The target is signal peptidase I from Varibaculum, possibly a single domain of it.

Target sequence: MKILKKLLGAIGTLGIIGIMAVNAYPMLMGGKMYQIETGSMEPTIKTGSYVLIKPTEEIKTGQVIMFDQVGYPVPIVHRVVAINAGGKTLTTRGDANGTEDASIDRSQVRGVVTDVFSQYGAYHRPYQIGAGILSLGLVGLSLTQTSKKGSHKKDA

Starting minibinder sequence: VYNPYDDDPIIVAAAAEIAKKAAEAFLRFLNGNDDDDDDEEEASELLSLLLELFLLSLLLARRYRVA

A model of the two together, with the target as the first chain:
């Protein structure tokens, strides 16, 4: 059925383009996607969530920021609870923590959290892989039937 | 020295080029005749381009972890 073949191919093609669009979105918005590994920001940001981090020149109390810390292999994502020394240093705290962090220099800040996405949403790698395999399979089915129709059943 | 963005613009530019070629190949697929001998070449081209695009999207899906 020609219409069904074209529909399957269209769905599969759009599926692949959709996955690329989802994964290109952070760069296109001028930011980078990171995955939260700890629960220090729970319940505000659940462990496993994806956060979009954008550079910023202005930091305000109450914002959630990402910063580098000496001795840590990965950046830290905590809330700004005070701005000190005319904006040169910041005091941060994880929302789940009972105590404030040691103050950091403004230069350690890499960006601000602008969006939070669920661990089990569009950025969940198994869903993207499954959707990608399904989408490629749909395209392959629509094209394979076209190729197989070139076989010679006419001489039977 | 940490620079997480070095490759992303290159990957997105490559993906845009491949997506353009895939869209063109897909339009030929929609307009093609069933009895055309070119179907095998068009089928192979579209599927190959979509596979490349999917693999590039997985490179962009790399996520740095934060504490």
């Amino acid at each position: 059925m020609k219409i069904l073949k074209k529909l399957l191919g269209a769905i599969g093609t759009l599926g692949i383009i959709g996955i690329m669009a989802v994964n290109a979105y952070p760069m296109l918005m001028g930011g980078k996607m990171y995955q939260i590994e700890t629960g220090s920001m729970e319940p505000t940001i659940k462990t496993g969530s994806y956060v979009l981090i954008k550079p910023t020149e202005e930091i305000k109390t109450g914002q959630v920021i990402m910063f580098d810390q000496v001795g840590y292999p990965v950046p830290i994502v905590h809330r700004v609870v005070a701005i000190n020394a005319g904006g040169k240093t910041l005091t941060t705290r994880g929302d789940a923590n009972g105590t404030e962090d040691a103050s950091i220099d403004r230069s350690q800040v890499r960006g601000v959290v602008t969006d939070v996405f669920s661990q089990y949403g569009a950025y969940h790698r198994p869903y993207q892989i499954g959707a990608g395999i399904l989408s490629l399979g749909l395209v392959g089915l629509s094209l394979t039937q076209t190729s197989k129709k070139g076989s010679h059943k006419k001489d039977a | 020295v940490y620079n997480p963005y070095d490759d992303d613009p290159i990957i997105v530019a490559a993906a845009a080029e491949i997506a353009k070629k895939a869209a063109e190949a897909f339009l030929r697929f929609l307009n093609g005749n069933d009895d055309d001998d070119d179907d095998e070449e068009e089928a192979s081209e579209l599927l190959s381009l979509l596979l490349e695009l999917f693999l590039l999207s997985l490179l962009l899906a790399r996520r740095y972890r934060v504490a």

All structures and outcomes here are computational predictions, assessed at the binding interface rather than measured.

## Candidate 1

F26Y/F29P/R65F ranks far lower than the starting design, which remains the reference, the best design so far. In the binder's first helix, Tyr26 adds hydrogen bonds to the target's Gly9 and Thr13, but Pro29 gives up phenylalanine's contacts with target Lys6 and Leu143. On the binder's terminal strand, Phe65 leaves target Glu37 for a patch around Met33 and Tyr123. Proline may disrupt the helix, since neighbouring Leu30 also loses contact.

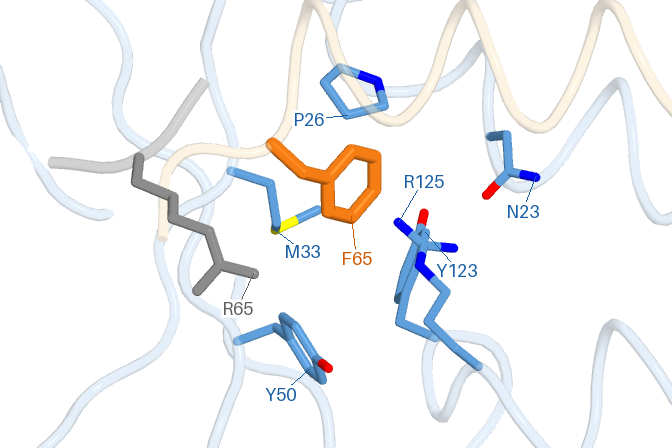
R65F near target Pro26, Met33, Tyr123 and Arg125, with the old binder overlaid on the new pose (old side chain gray, new orange, target residues blue). In every panel, a dashed line is a polar contact in that particular model; the description keeps to bonds found in a majority of the models.

## Candidate 2

L56I/R62Y ranks about level with the reference and is not kept. Binder position 56, in the second helix, only grazes target Met20 as leucine and has no stable contact as isoleucine. In the following loop, arginine and tyrosine alike merely brush target Arg125, suggesting that both positions are peripheral.

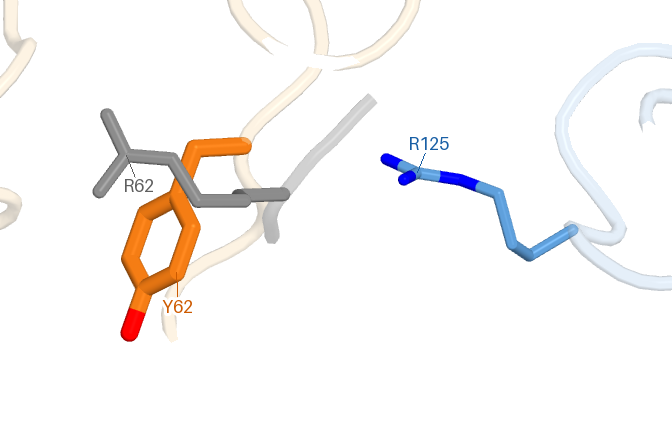
R62Y beside target Arg125.

## Candidate 3

A23I/F29I/D34E ranks higher and becomes the reference. In the binder's first helix, Ile23 reaches target Ile17, which alanine did not, while Ile29 loses phenylalanine's contacts with target Lys6 and Leu143. In the loop between the binder's helices, Glu34, one carbon longer than aspartate, forms a salt bridge with target Lys6. Either the added hydrophobic contact or the charge pair could explain the gain.

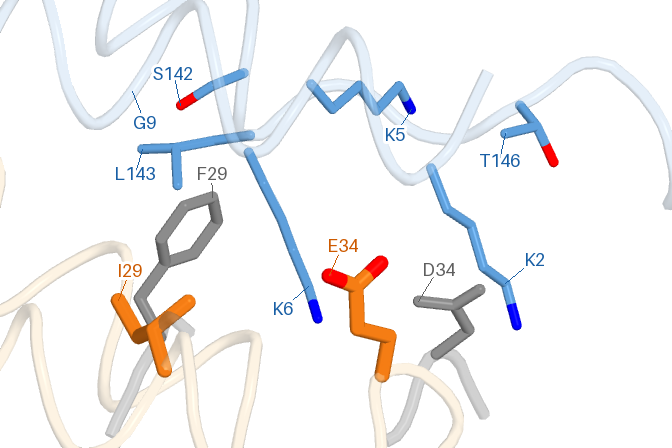
F29I and D34E near target Lys6 and Leu143.

## Candidate 4

With V1G/R63Q the design ranks higher again, and both swaps are carried forward. The binder's first residue makes no lasting contact in either form. In the loop before the strand, Arg63 hydrogen-bonds to target Asn23 and rests on Tyr50, whereas Gln63 only skims Gln35, Tyr50 and Arg125. Binder Ser57 gains a hydrogen bond to the backbone of target Ile19, and Ala61 settles against target Arg125. Removing a positive charge near that arginine may help, though neither swap is tested alone.

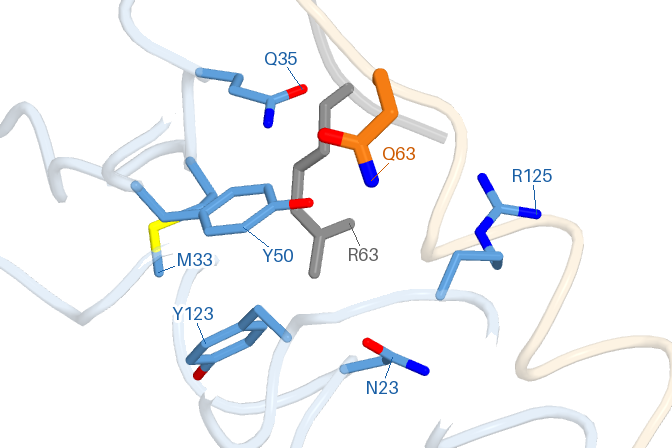
R63Q among target Asn23, Gln35, Tyr50 and Arg125.

## Candidate 5

F26M/L53F ranks far lower. Met26, in the binder's first helix, keeps target Gly9 and Ala10 and adds Thr13. Phe53, in the second, meets the same target Ile16, Ile17 and Met20 as leucine. These contacts do not explain the drop, although a rigid ring may fit poorly at 53.

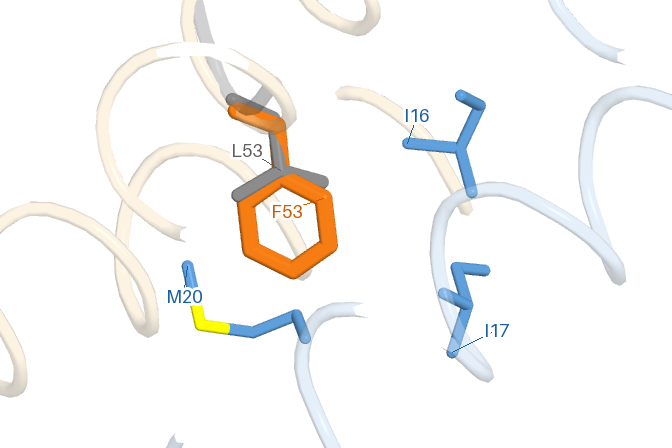
L53F against target Ile16, Ile17 and Met20.

## Candidate 6

D8Q/P9A/V66I falls lower in the ranking. Early in the binder's first helix, neutral Gln8 forfeits aspartate's salt bridge to target Lys32, and Ala9 largely withdraws from target Met27. On the strand, Ile66 keeps all of valine's partners, but adjacent Ala67 loses its backbone bond to target Val77 while gaining one to Thr38. Either region could be responsible.

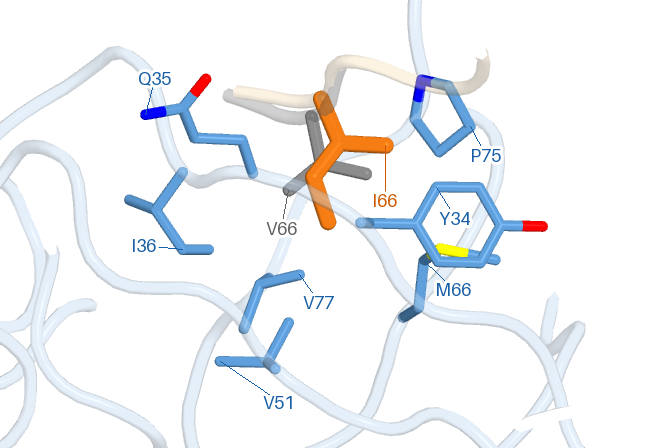
V66I among target Tyr34, Ile36, Met66, Pro75 and Val77.

## Candidate 7

A15I/N33I ranks far below the reference. Binder Ile15, in the first helix, contacts target Met20 as alanine did, and loop position 33 stays off the target. Elsewhere, binder Val12, Leu47 and Leu53 each lose a hydrophobic contact, so the branched side chain at 15 may displace the helices.

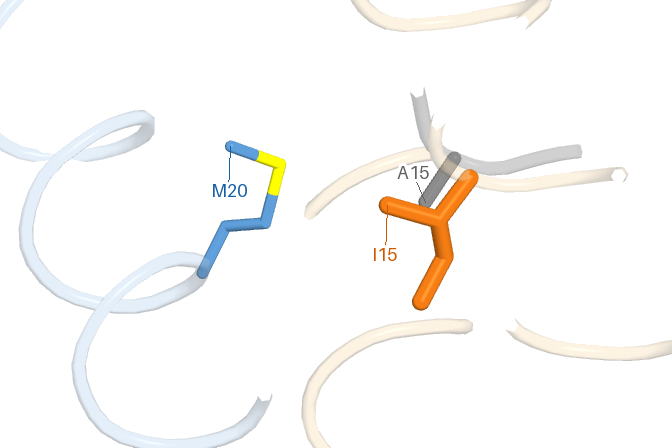
A15I beside target Met20.

## Candidate 8

A lower rank follows Y5F/P9D/A61S. Near the binder's N-terminus, position 5 stays unengaged, and Asp9 loses most of proline's contact with target Met27. At the end of the second helix, Ser61 contacts target Asn23 and hydrogen-bonds to Arg125, but no longer packs against that arginine. Lost nonpolar contact is a plausible cost.

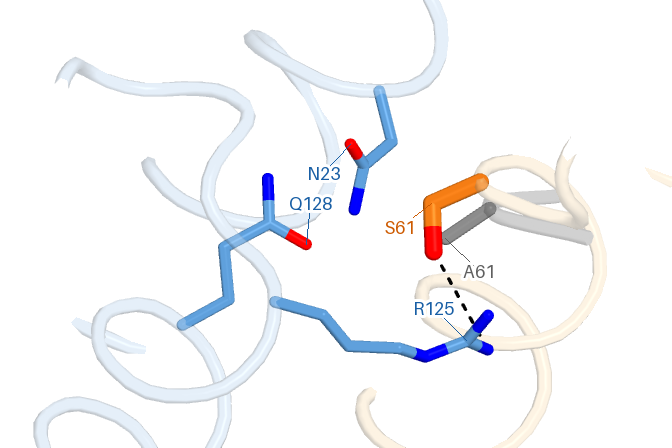
A61S near target Asn23 and Arg125.

## Candidate 9

L46I/L60N/R65N ranks far lower. In the binder's second helix, Ile46 recedes from target Val139, and Asn60 exchanges leucine's packing on target Met20, Asn23 and Ala24 for a hydrogen bond to the Asn23 backbone. On the strand, Asn65 reduces the salt bridge with target Glu37 to a hydrogen bond. These polar bonds apparently cannot replace the lost packing and charge pairing.

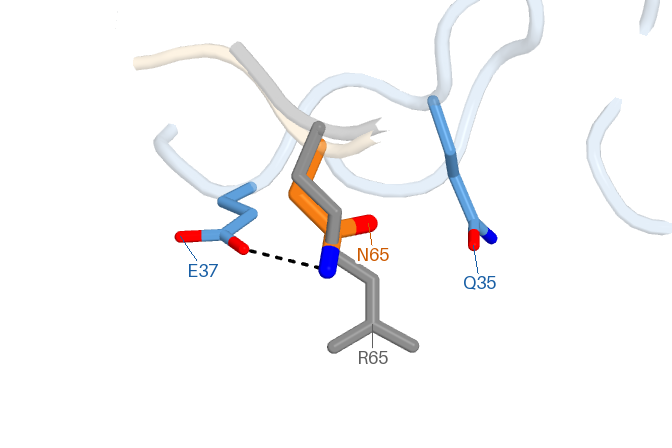
R65N beside target Gln35 and Glu37.

## Candidate 10

Y5F/G32Y ranks lower. The binder shifts, and two previously unengaged positions meet the target: Phe5 lies against a patch including target Lys32, Ile53 and Pro55, and Tyr32, in the loop between the helices, reaches target Lys6 and Leu143. Binder Asp8 and Pro9 leave target Met27 and the Lys32 salt bridge breaks, which may outweigh the additions.

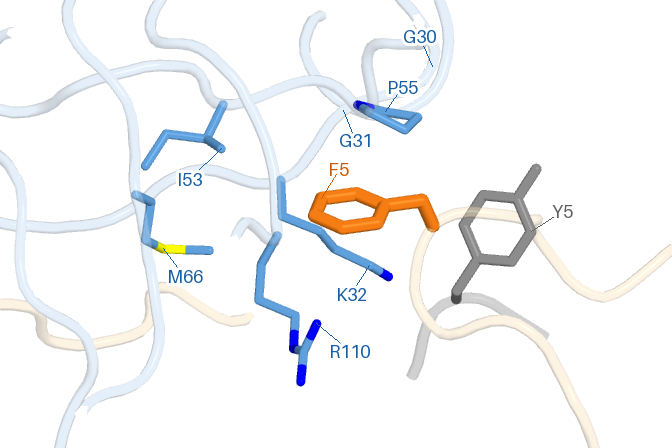
Y5F near target Lys32, Ile53, Pro55 and Arg110, with the old binder overlaid on the new pose.

## Candidate 11

Y5F/A19I leaves the rank essentially unchanged and is not adopted. Binder Phe5 has no stable contact here. Ile19, in the first helix, newly reaches target Ile17, perhaps adding little because binder Ile23 and Leu53 already cover that residue.

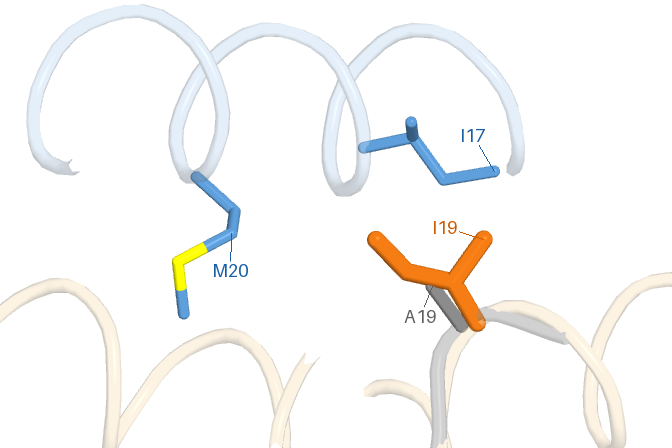
A19I near target Ile17 and Met20.

## Candidate 12

The reference ranks higher than P9Y/L53Q/V66Q. Binder Tyr9 retains target Met27, but Gln53 loses target Ile17. On the strand, Gln66 abandons valine's pocket of target Tyr34, Ile36, Met66, Pro75 and Val77, along with its backbone bonds to Gln35 and Glu37. A polar amide seems ill suited to these hydrophobic sites.

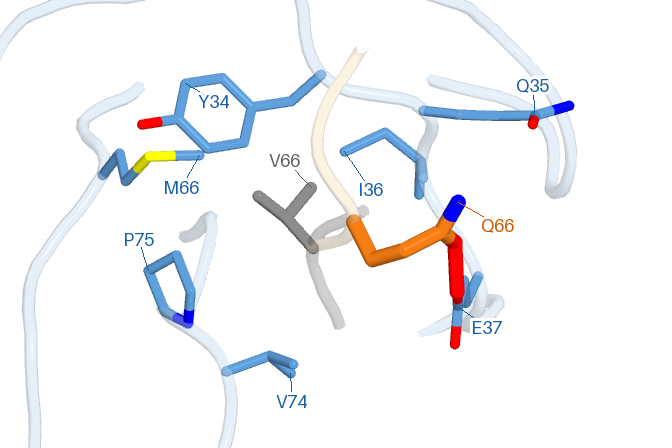
V66Q near target Tyr34, Ile36, Glu37 and Pro75.

## Candidate 13

L30F/L50V/L58Y also ranks lower. Phe30, in the binder's first helix, extends from target Lys6 to Ser142 and Leu143, and Tyr58, in the second, gains hydrogen bonds to target Arg125. Val50, however, touches only target Leu136, where leucine spanned Thr13, Ile16 and Val139. Shortening this central side chain probably costs more than the aromatics add.

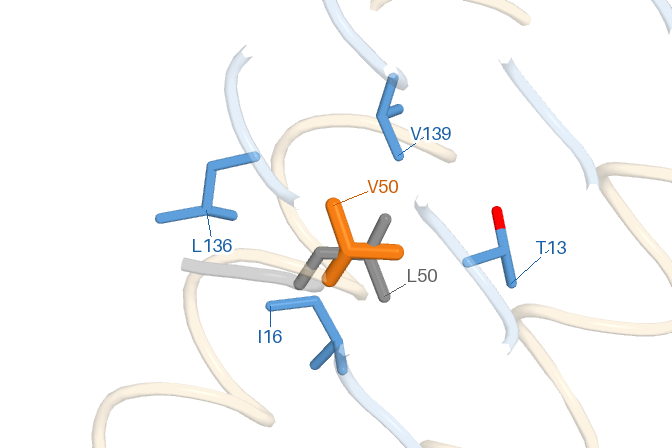
L50V among target Thr13, Ile16, Leu136 and Val139.

## Candidate 14

I11D/G32Y ranks lower than the reference. Binder position 11, in the first helix, stays clear of the target, while Tyr32 reaches target Leu143. As in candidate 10, the binder shifts and its Asp8 and Pro9 lose their contacts. The shared tyrosine is the likely cause, perhaps because the loop needs glycine's flexibility.

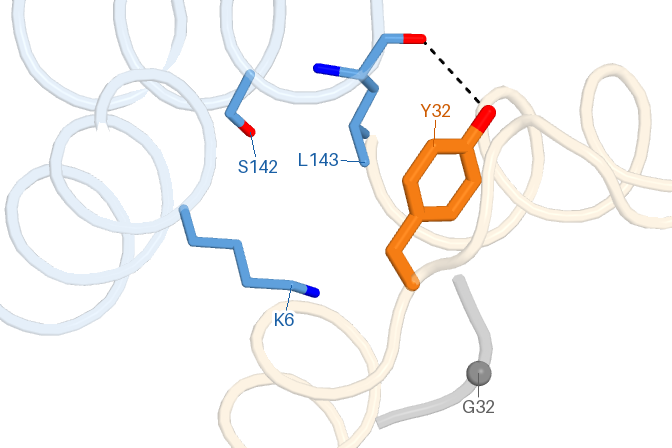
G32Y near target Lys6, Ser142 and Leu143, with the old binder overlaid on the new pose.

## Candidate 15

D35F/A43Q/A61L places lower as well. Binder Phe35, in the loop, finds no partner, and Gln43, in the second helix, keeps alanine's contact with target Leu143. Leu61 spreads onto target Asn23, Pro26, Met33 and Tyr123 but stops packing on Arg125. Binder Val12, Leu47 and Leu53 each lose a contact, suggesting that the added bulk disturbs the fit.

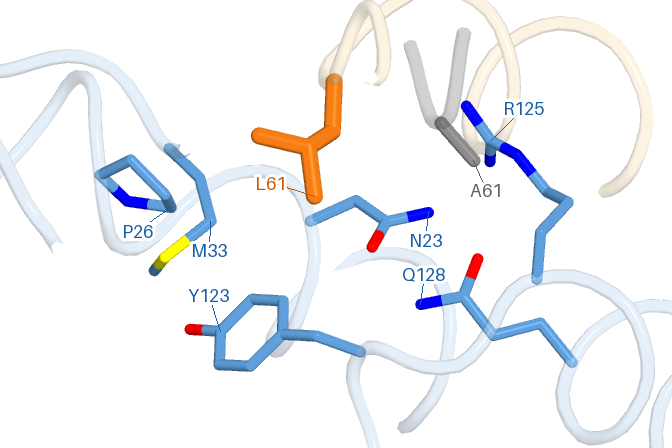
A61L among target Asn23, Pro26, Met33, Tyr123 and Arg125.

## Candidate 16

For D8A/A15D/L46M the rank is far lower. Binder Ala8 cannot form the salt bridge to target Lys32, Asp15 puts a charge against nonpolar target Met20, and Met46 moves from target Val139 to Leu143, which binder Leu47 releases. Each could contribute.

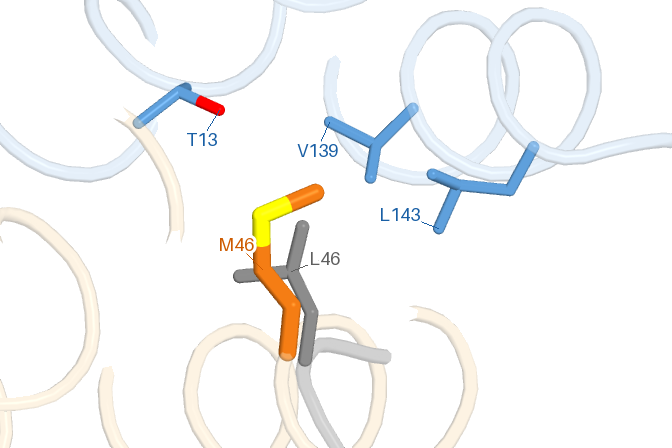
L46M near target Val139 and Leu143.

## Candidate 17

Y5F/A16L ranks much the same as the reference and is set aside. Both positions lie in the binder's first helix and lack stable target contacts before and after, consistent with the neutral result.

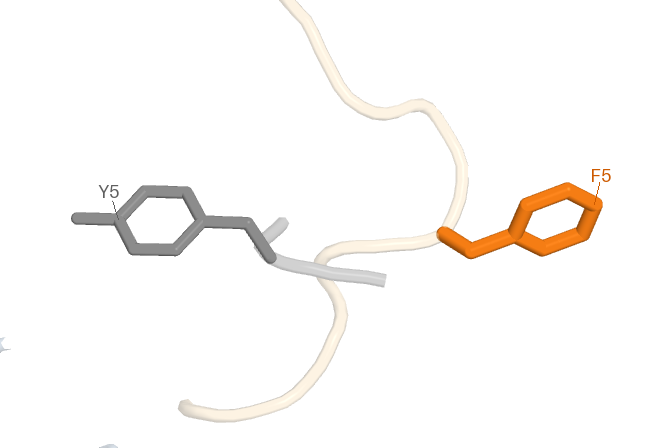
Y5F, with no target residue close enough to be drawn.

## Candidate 18

Y5W/L51W/A61N ranks lower. Binder Trp5 reaches the target's Lys32, Ile53, Pro55 and Arg110, and Trp51, in the second helix, firms up a marginal contact with target Leu136. Asn61 hydrogen-bonds to target Asn23 but gives up packing on Arg125. Binder Val12, Leu47 and Leu53 again lose contacts, so the larger side chains may gain locally at the expense of the overall fit.

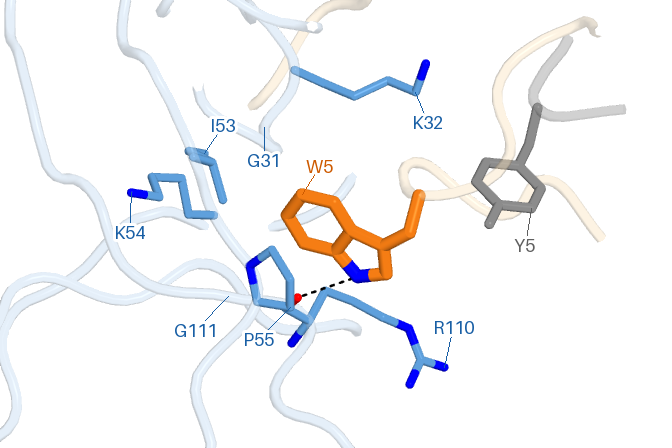
Y5W near target Lys32, Ile53, Pro55 and Arg110.

## The final design

The best design overall is candidate 4, which carries V1G/A23I/F29I/D34E/R63Q. It ranks far higher than the start, and its interface is confidently predicted. In this model binder Ile29 does contact target Leu143 and the Glu34 salt bridge is not evident, so those details of candidate 3 are uncertain.

Final sequence: GYNPYDDDPIIVAAAAEIAKKAIEAFLRILNGNEDDDDDEEEASELLSLLLELFLLSLLLARQYRVA

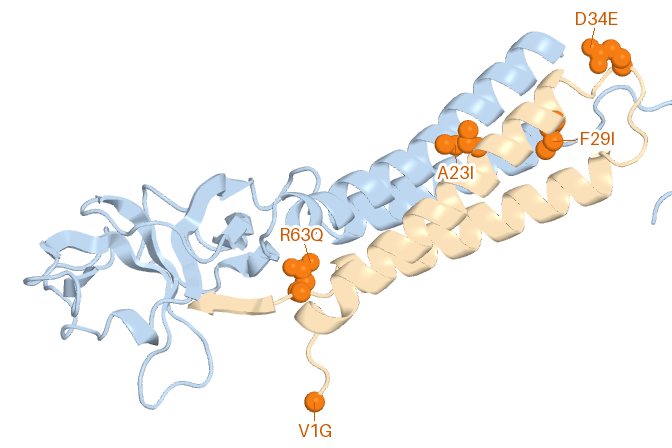
The final complex, with the target pale blue, the binder pale orange and side chains that differ from the start as orange spheres.

## What the target wants

The predictions favor a hydrophobic face against the target's helices. Binder Leu46, Leu47, Leu50, Leu53, Phe54 and Leu60 cover the surface around target Ile16, Met20, Leu136 and Val139, supported by Ile23 on target Ile17, Phe26 over Gly9 and Ala10, and Pro9 and Val12 on Met27. Small alanines appear to suit binder positions 15 and 61, and glycine position 32.

They also favor a terminal strand, binder Tyr64 to Ala67, that pairs with the target's backbone and sets Val66 in a hydrophobic pocket. Two charge pairs complete the picture: an acid at binder position 8 for target Lys32, and a base at 65 for target Glu37. Neutral glutamine appears acceptable at 63.

The changes to avoid are proline at 29, polar or shorter replacements for the interface leucines, a polar residue at 66, loss of either charge pair, and bulk at the small positions. Because every candidate combines swaps, these preferences remain inferences, but added contacts repeatedly fail to raise the rank when established ones are lost.